# Editing a nanobody against a Ruminococcus WXG100 protein

The starting design was a 120-residue nanobody modelled against a largely helical face of a Ruminococcus WXG100 protein, or possibly one domain of it. All structures were predicted, and every outcome was computed from them rather than measured.

Target sequence: MDCMIKNAEVKDAANNIKTTVKDEFLTAGTTFVNSFNAAIADMKGEAKDALEEFFNNNIRDLVSSEESGIPAMVTGFGDLIETNRSQFASVDHSIAESIKGGSQ

Starting nanobody: QVQLQESGGGLVQPGGSLRLSCAASGSISNFRSMGWYRQDPGKGRELVALIRSDGSTSYAGSVKGRFTISRDNAKNTVYLEMSSLKPEDTAVYYCNAKVYIDKHYVEQFWGQGTQVTVSS

Numbering runs sequentially along each chain. The binder's CDR1 (Arg32) and CDR2 (Leu50, Arg52, Ser58) gathered around the target's Asp23, while framework Tyr37 hydrogen-bonded to the target's Thr27. CDR3, from Lys98 to Gln108, spanned the target's helical stretches at Leu26–Asn34 and Arg60–Ser64 and its loop at Ser65–Glu67.

Each trial altered the best design so far, and edits were kept only when they improved on it. Edited residues are always the binder's, and the partners they touch are the target's.

## Trial 1: Tyrosine in place of Arg32, glutamate in place of Gln108

Arg32 formed salt bridges with the target's Asp23 and Glu66 and rested on Leu26, close to the like-charged Lys22. Gln108 hydrogen-bonded to Thr30, Thr31 and Asn34. Judged against the starting design, the pair conferred greatly diminished predicted binding. No reliable pose emerged, although removing a cation and adding an anion plausibly suited this acidic target poorly.

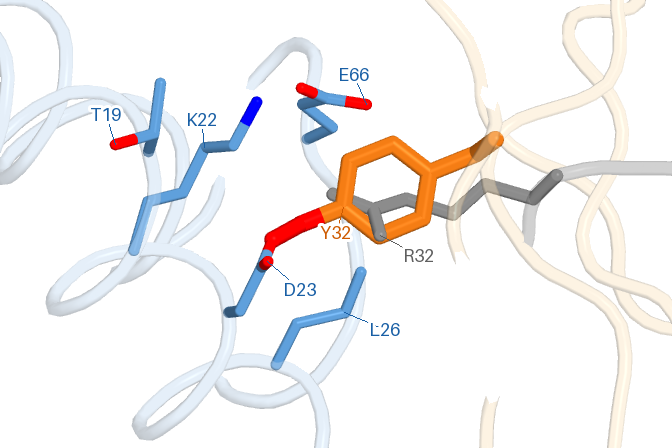
Tyrosine in place of Arg32 near the target's Asp23 and Glu66, with the old side chain gray, the new one orange and target residues blue. These views use one predicted model apiece and draw its polar contacts as dashes; the text goes by what most predictions agree on, which may be fewer bonds.

## Trial 2: Asparagine in place of Ser58, arginine in place of Tyr100

Ser58 hydrogen-bonded to the target's Thr20, and Tyr100 to Glu66. In the computational screen, these edits were predicted to strengthen binding, and both were carried forward. Arg100 formed a salt bridge with Glu66, which the binder's Val106 now also touched, while Asn58 only grazed Thr20 and Asp23. The new charge pair was the likelier cause, though neither edit was tested alone.

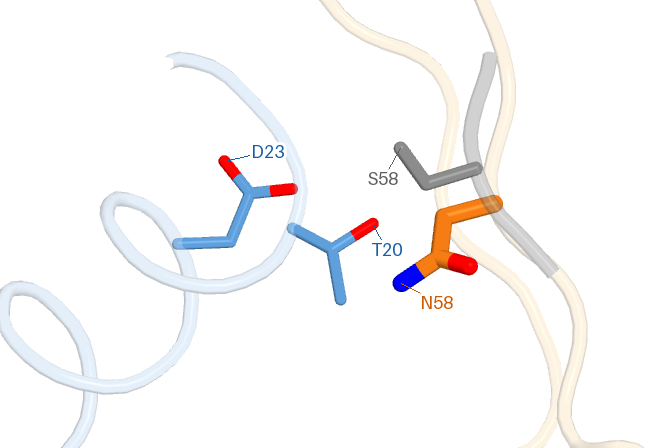
Asparagine in place of Ser58, beside the target's Thr20 and Asp23.

## Trial 3: Proline in place of Arg32, leucine in place of Arg52, histidine in place of Tyr105

Both arginines paired with the target's Asp23, Arg32 also with Glu66, and Tyr105 lay against Arg60 and Ser64. Applied to the best design so far, the edits strongly disfavored predicted binding. The pose shifted, and the binder's Tyr37 left Thr27. His105 gained a hydrogen bond to Asp61, probably poor compensation for the arginines' lost salt bridges.

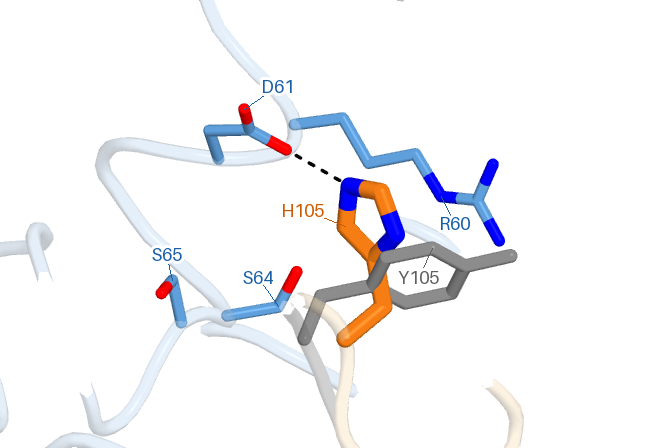
Histidine in place of Tyr105, near the target's Arg60 and Asp61.

## Trial 4: Leucine in place of both Val106 and Gln108

Val106 nestled against the target's Leu26, Thr30 and Glu66, its backbone bonded to that of Ser64. Gln108 bonded to Thr30, Thr31 and Asn34. With the leucines, the binder was expected to bind far less readily. Leu106 retained only Leu26, and Leu108 touched Thr27 and Thr30 without hydrogen bonds. Extra bulk at 106 and lost polarity at 108 may both have unseated CDR3.

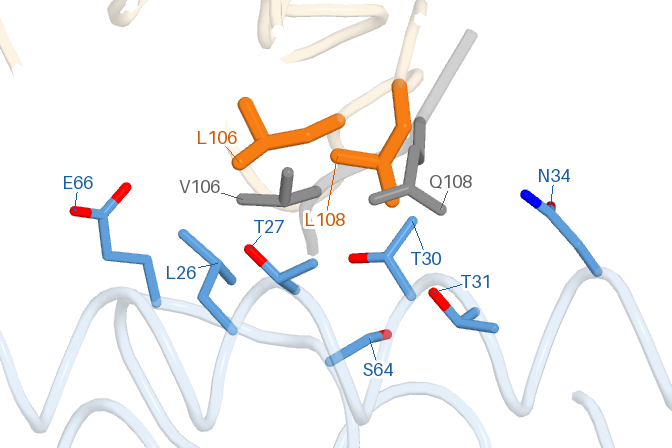
Leucine in place of Val106 and Gln108, near the target's Leu26, Thr30 and Ser64.

## Trial 5: Glutamine in place of Arg100, leucine in place of Gln108

Arg100 paired with the target's Glu66, and Gln108 bonded to Thr30, Thr31 and Asn34. The modelled complex was likely much looser than with the best design so far. Its pose was too uncertain to read, but glutamine cannot form a salt bridge, and leucine's side chain cannot hydrogen-bond to threonine hydroxyls.

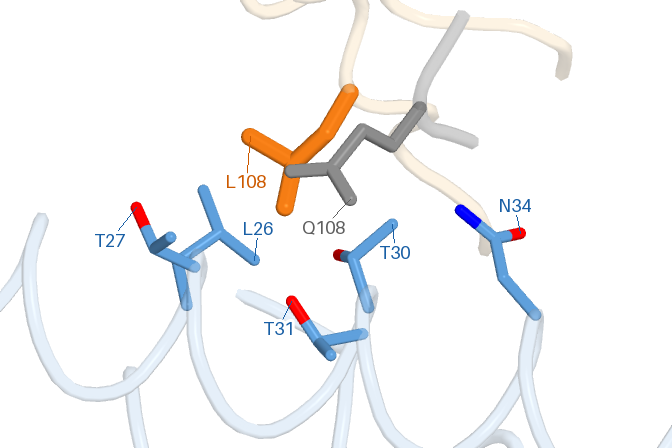
Leucine in place of Gln108, near the target's Thr30, Thr31 and Asn34.

## Trial 6: Arginine in place of Lys103, glycine in place of His104, leucine in place of Tyr105

Lys103 only brushed the target's Glu67, the backbone of His104 bonded to Ser65, and Tyr105 lay against Arg60 and Ser64. Judged against the best design so far, the edits conferred improved predicted binding, and all were carried forward.

Arg103 formed a salt bridge with Asp61 and a backbone bond to Ser65. Gly104 bonded backbone to backbone with Glu66, and Leu105 settled against Arg60, Asp61 and Ser65. The binder's unchanged Glu107 also gained a salt bridge with Arg60. Smaller side chains may have let the loop fit more closely, but no single edit could be credited.

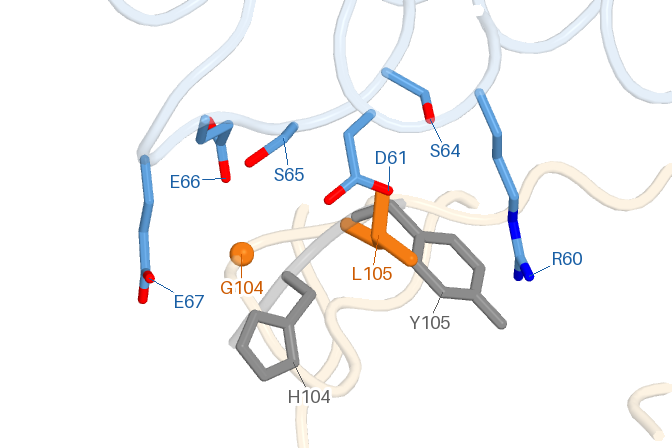
Glycine in place of His104 and leucine in place of Tyr105, along the target's Arg60, Asp61, Ser65 and Glu66.

## Trial 7: Histidine in place of Leu105, tyrosine in place of Glu107

Leu105 rested on the target's Arg60, Asp61 and Ser65, and Glu107 paired with Arg60. The screen predicted that these edits would greatly weaken binding. His105 hydrogen-bonded to Asp61 but left Arg60, to which Tyr107 offered only a neutral hydrogen bond. That arginine seemed better served by an opposite charge and nonpolar contact.

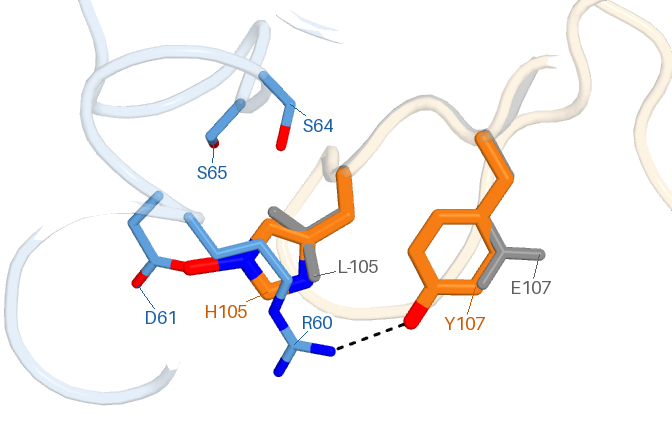
Histidine in place of Leu105 and tyrosine in place of Glu107, around the target's Arg60 and Asp61.

## Trial 8: Isoleucine in place of Leu50, arginine in place of Gly104

Leu50 lay against the target's Asp23, and Gly104 bonded to the backbone of Glu66. Together, the edits disfavored predicted binding. Both contacts survived, and Arg104 reached Asp61 and Glu67, but the binder's Arg103 lost Asp61 and Ser65. The new arginine apparently took over its neighbor's salt bridge instead of adding to it.

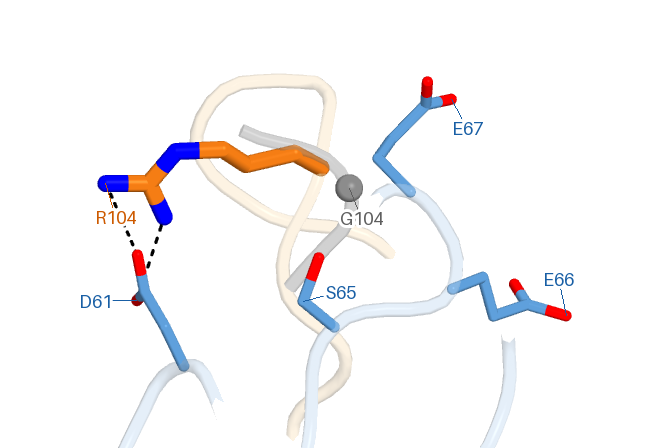
Arginine in place of Gly104, near the target's Asp61, Glu66 and Glu67.

## Trial 9: Isoleucine in place of Leu50, phenylalanine in place of Leu105

Leu50 touched the target's Asp23, and Leu105 covered Arg60, Asp61 and Ser65. The edited binder was expected to bind less readily. Both replacements kept these partners, yet the binder's Arg103 again lost Asp61. The ring may have crowded that pair, although Ile50, shared with the previous trial, could also have been responsible.

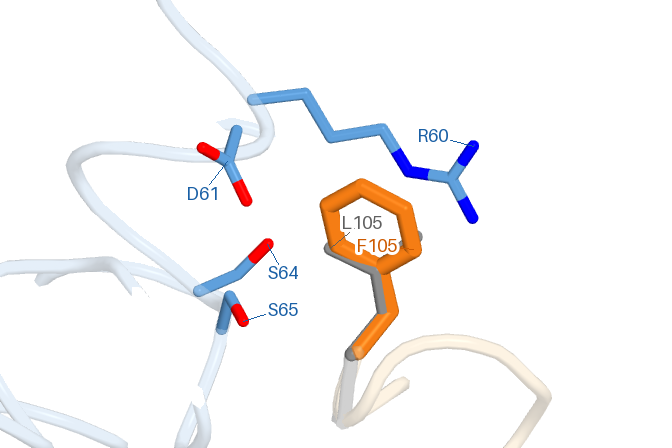
Phenylalanine in place of Leu105, against the target's Arg60, Asp61 and Ser65.

## Trial 10: Methionine in place of Leu105, lysine in place of Glu107

Both original residues met the target's Arg60, Leu105 through packing and Glu107 through charge. The modelled complex was likely far looser than with the best design so far, and no dependable pose was found. Lysine would set a positive charge beside Arg60, making repulsion a reasonable suspect.

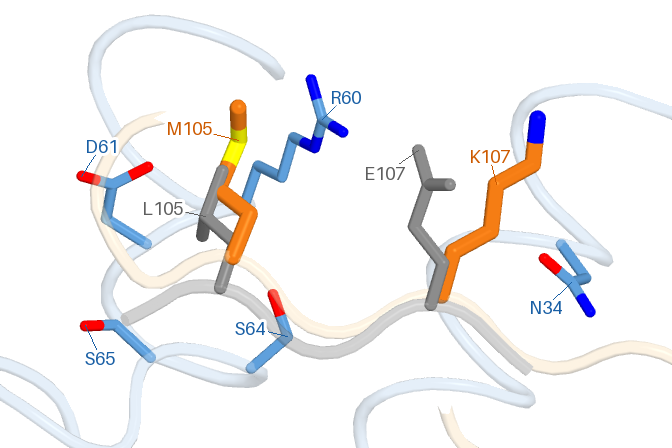
Methionine in place of Leu105 and lysine in place of Glu107, laid onto the earlier design's pose near the target's Arg60.

## Trial 11: Glycine in place of Lys98, tyrosine in place of Leu105

Lys98 lay along the target's Leu26 and Thr27, hydrogen-bonding to the latter, while Leu105 covered Arg60, Asp61 and Ser65. Judged against the best design so far, the pair conferred sharply diminished predicted binding. Tyr105 added a bond to Asp61, but Gly98 made no lasting contact. The binder's Val106 lost Thr30 and Ser64, and its Glu107 lost Arg60, suggesting wider loosening of CDR3.

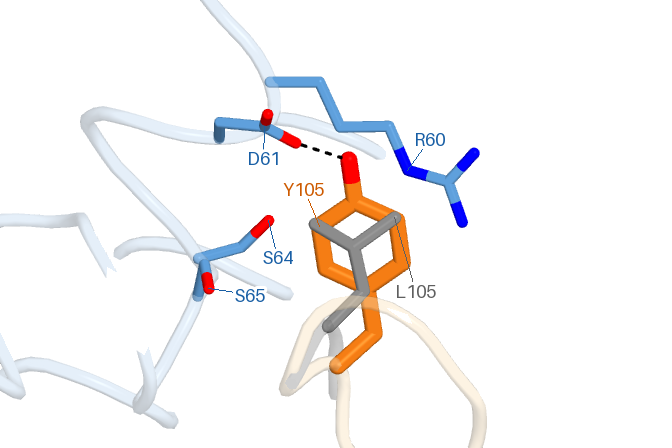
Tyrosine in place of Leu105, beside the target's Arg60, Asp61 and Ser65.

## Trial 12: Asparagine in place of Arg52, tyrosine in place of Gln108

Arg52 leaned on the target's Thr19 and paired with Asp23, while Gln108 bonded to Thr30, Thr31 and Asn34. In the screen, these edits were predicted to weaken binding severely. No trustworthy pose remained. Asparagine lacks arginine's reach and charge, and a rigid ring may have fitted the threonines poorly.

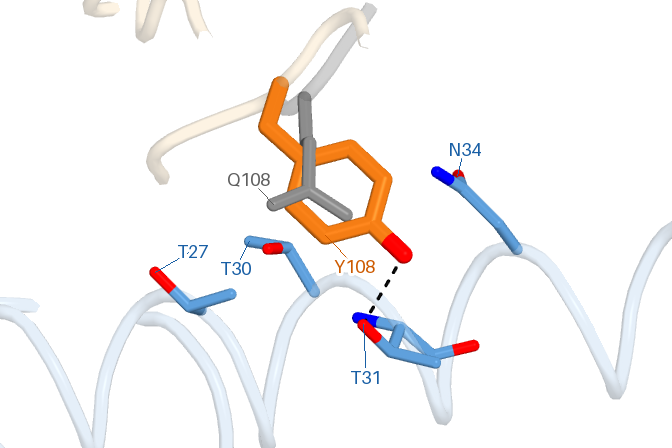
Tyrosine in place of Gln108, near the target's Thr30, Thr31 and Asn34.

## Trial 13: Valine in place of Arg32, leucine in place of Lys98, serine in place of Glu107

Arg32 bridged the target's Asp23 and Glu66, Lys98 bonded to Thr27, and Glu107 paired with Arg60. Applied together, the edits disfavored predicted binding. Val32 and Ser107 scarcely reached the target, Leu98 held only Leu26, and the binder's Arg103 lost Asp61. Removing so much charge pairing probably explained the decline.

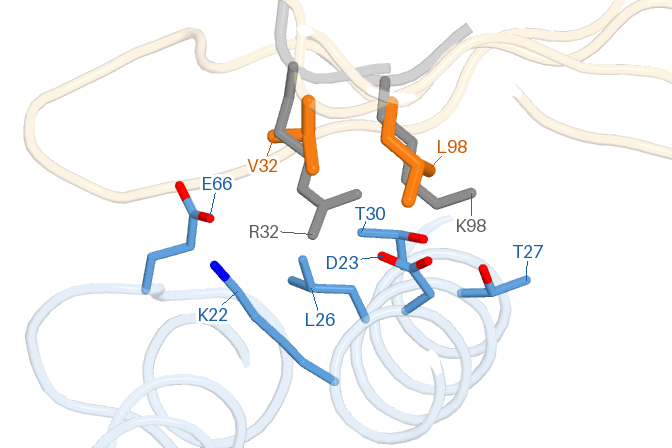
Valine in place of Arg32 and leucine in place of Lys98, near the target's Asp23, Leu26 and Thr27.

## Trial 14: Tyrosine in place of Arg32, glutamate in place of Arg103, histidine in place of Gly104

Arg32 paired with the target's Asp23 and Glu66, Arg103 with Asp61, and Gly104 bonded to Glu66's backbone. The resulting binder was expected to bind much less readily. His104 preserved the backbone bond, but Tyr32 traded salt bridges for a hydrogen bond to Asp23 and packing. Glu103 made no stable contact, consistent with repulsion from Asp61.

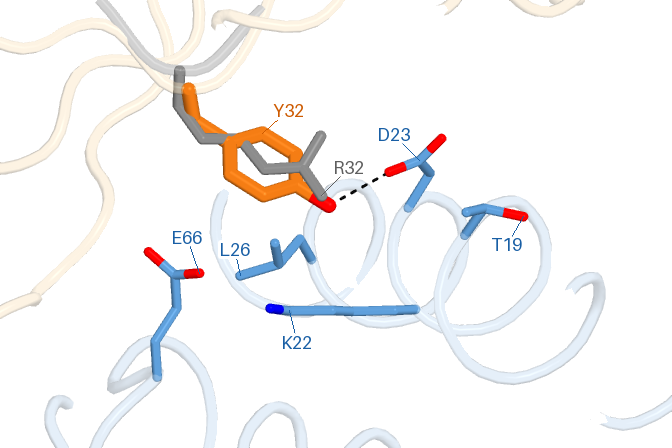
Tyrosine in place of Arg32, among the target's Asp23, Leu26 and Glu66.

## Trial 15: Arginine in place of Lys98, tyrosine in place of Arg100, isoleucine in place of Leu105

Lys98 touched the target's Leu26 and Thr27, Arg100 paired with Glu66, and Leu105 covered Arg60, Asp61 and Ser65. The modelled complex was likely looser than with the best design so far. Arg98 lost Leu26, Ile105 lost Ser65, and Tyr100 hydrogen-bonded to Glu66 without charge pairing. These modest losses may have accumulated.

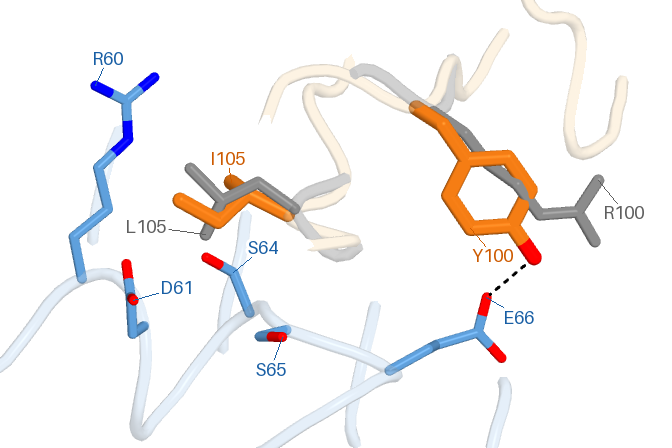
Tyrosine in place of Arg100 and isoleucine in place of Leu105, near the target's Glu66, Arg60 and Asp61.

## Trial 16: Leucine in place of both Asn58 and Arg100

By this stage Asn58 hydrogen-bonded to the target's Thr20, and Arg100 still paired with Glu66. Judged against the best design so far, the leucines conferred greatly diminished predicted binding. Leu58 merely rested on Thr20, and Leu100 hardly reached Glu66. Nonpolar side chains presumably left both polar partners unsatisfied.

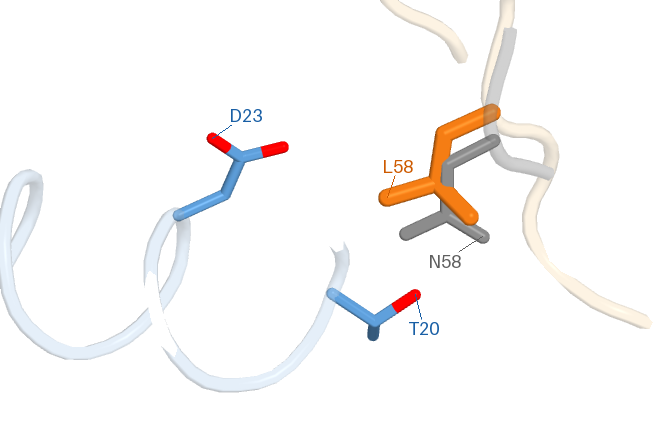
Leucine in place of Asn58, beside the target's Thr20 and Asp23.

## Trial 17: Phenylalanine in place of Leu50, leucine in place of both Ile101 and Val106

Leu50 touched the target's Asp23, Ile101 skimmed Arg60, and Val106 contacted Leu26, Thr30, Ser64 and Glu66. The screen predicted much weaker binding. Phe50 and Leu101 behaved like their predecessors, but Leu106 again kept only Leu26, and the binder's Arg100 and Glu107 lost their salt bridges. As in trial 4, the site seemed to fit the compact valine better.

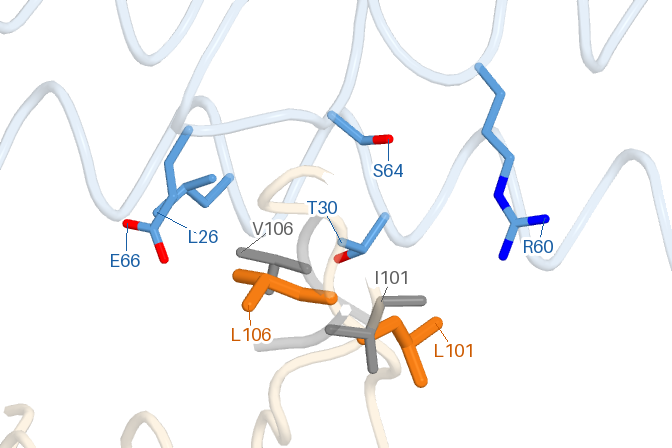
Leucine in place of Ile101 and Val106, near the target's Leu26, Thr30, Arg60 and Ser64.

## Trial 18: Lysine in place of Arg32, aspartate in place of Glu107

Arg32 bridged the target's Asp23 and Glu66, and Glu107 paired with Arg60. These charge-preserving edits disfavored predicted binding. Asp107 retained Arg60, whereas Lys32 kept Glu66 but lost Asp23 and lay near the like-charged Lys22. Arginine's broad guanidinium group was probably better able to span the acids.

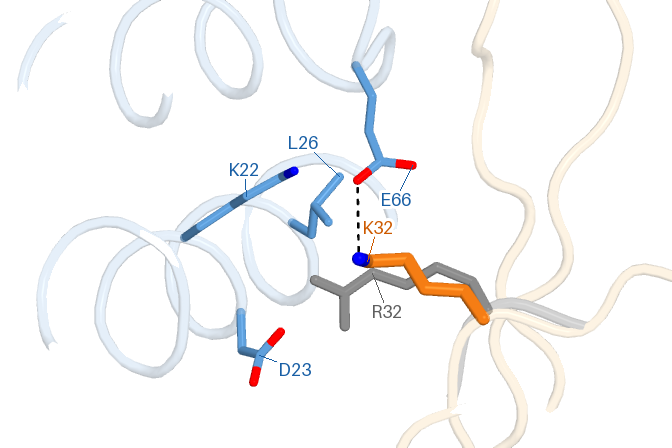
Lysine in place of Arg32, near the target's Lys22, Asp23 and Glu66.

## Trial 19: Threonine in place of Asn58, arginine in place of Lys98, lysine in place of Arg103

Asn58 bonded to the target's Thr20, Lys98 touched Leu26 and Thr27, and Arg103 paired with Asp61. With these edits, the binder was expected to bind less readily. Thr58 made only glancing contact, Arg98 again lost Leu26, and Lys103 kept its backbone bond to Ser65 but missed Asp61. Side-chain shape and reach appeared to matter alongside charge.

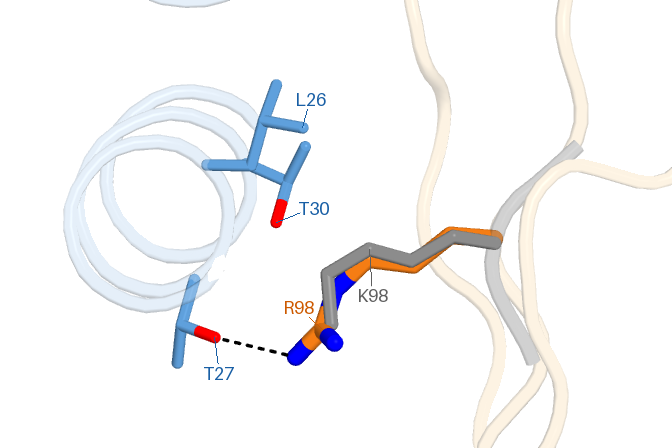
Arginine in place of Lys98, beside the target's Leu26, Thr27 and Thr30.

## The final design

The best design overall came from trial 6 and carried Asn58, Arg100, Arg103, Gly104 and Leu105. Its interface was confidently modelled, and its predicted binding far surpassed that of the start.

Final nanobody: QVQLQESGGGLVQPGGSLRLSCAASGSISNFRSMGWYRQDPGKGRELVALIRSDGSTNYAGSVKGRFTISRDNAKNTVYLEMSSLKPEDTAVYYCNAKVRIDRGLVEQFWGQGTQVTVSS

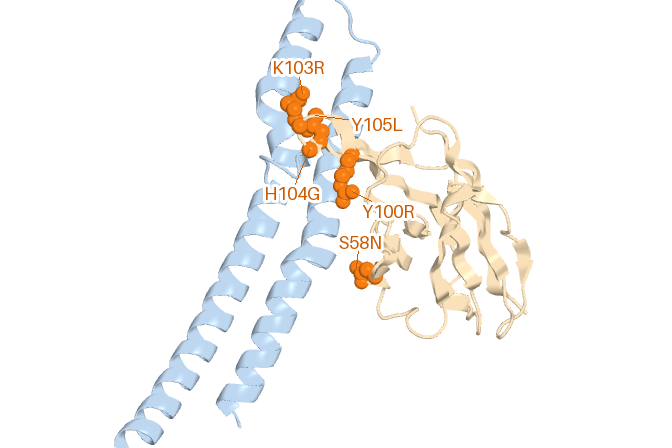
The final complex, with the target pale blue, the binder pale orange and side chains that differ from the start as orange spheres.

## What this target wants from a binder

Because edits always came in groups, preferences at single positions remained inferences. The predictions chiefly favored matched charges: binder arginines at 32 and 52 for the target's Asp23, at 32 and 100 for Glu66, and at 103 for Asp61, with glutamate at 107 facing Arg60.

Along the target's threonine-rich helix, they favored hydrogen-bonding side chains: the binder's Asn58 at Thr20, Tyr37 and Lys98 at Thr27, and Gln108 at Thr30 and Thr31. Close fit came from leucine at binder positions 50 and 105, glycine at 104 and valine at 106, with the backbones of the last two bonding to the target's Glu66 and Ser64.

The predictions argued against removing or reversing paired charges, replacing Gln108, enlarging positions 104 to 106, and treating lysine and arginine as interchangeable.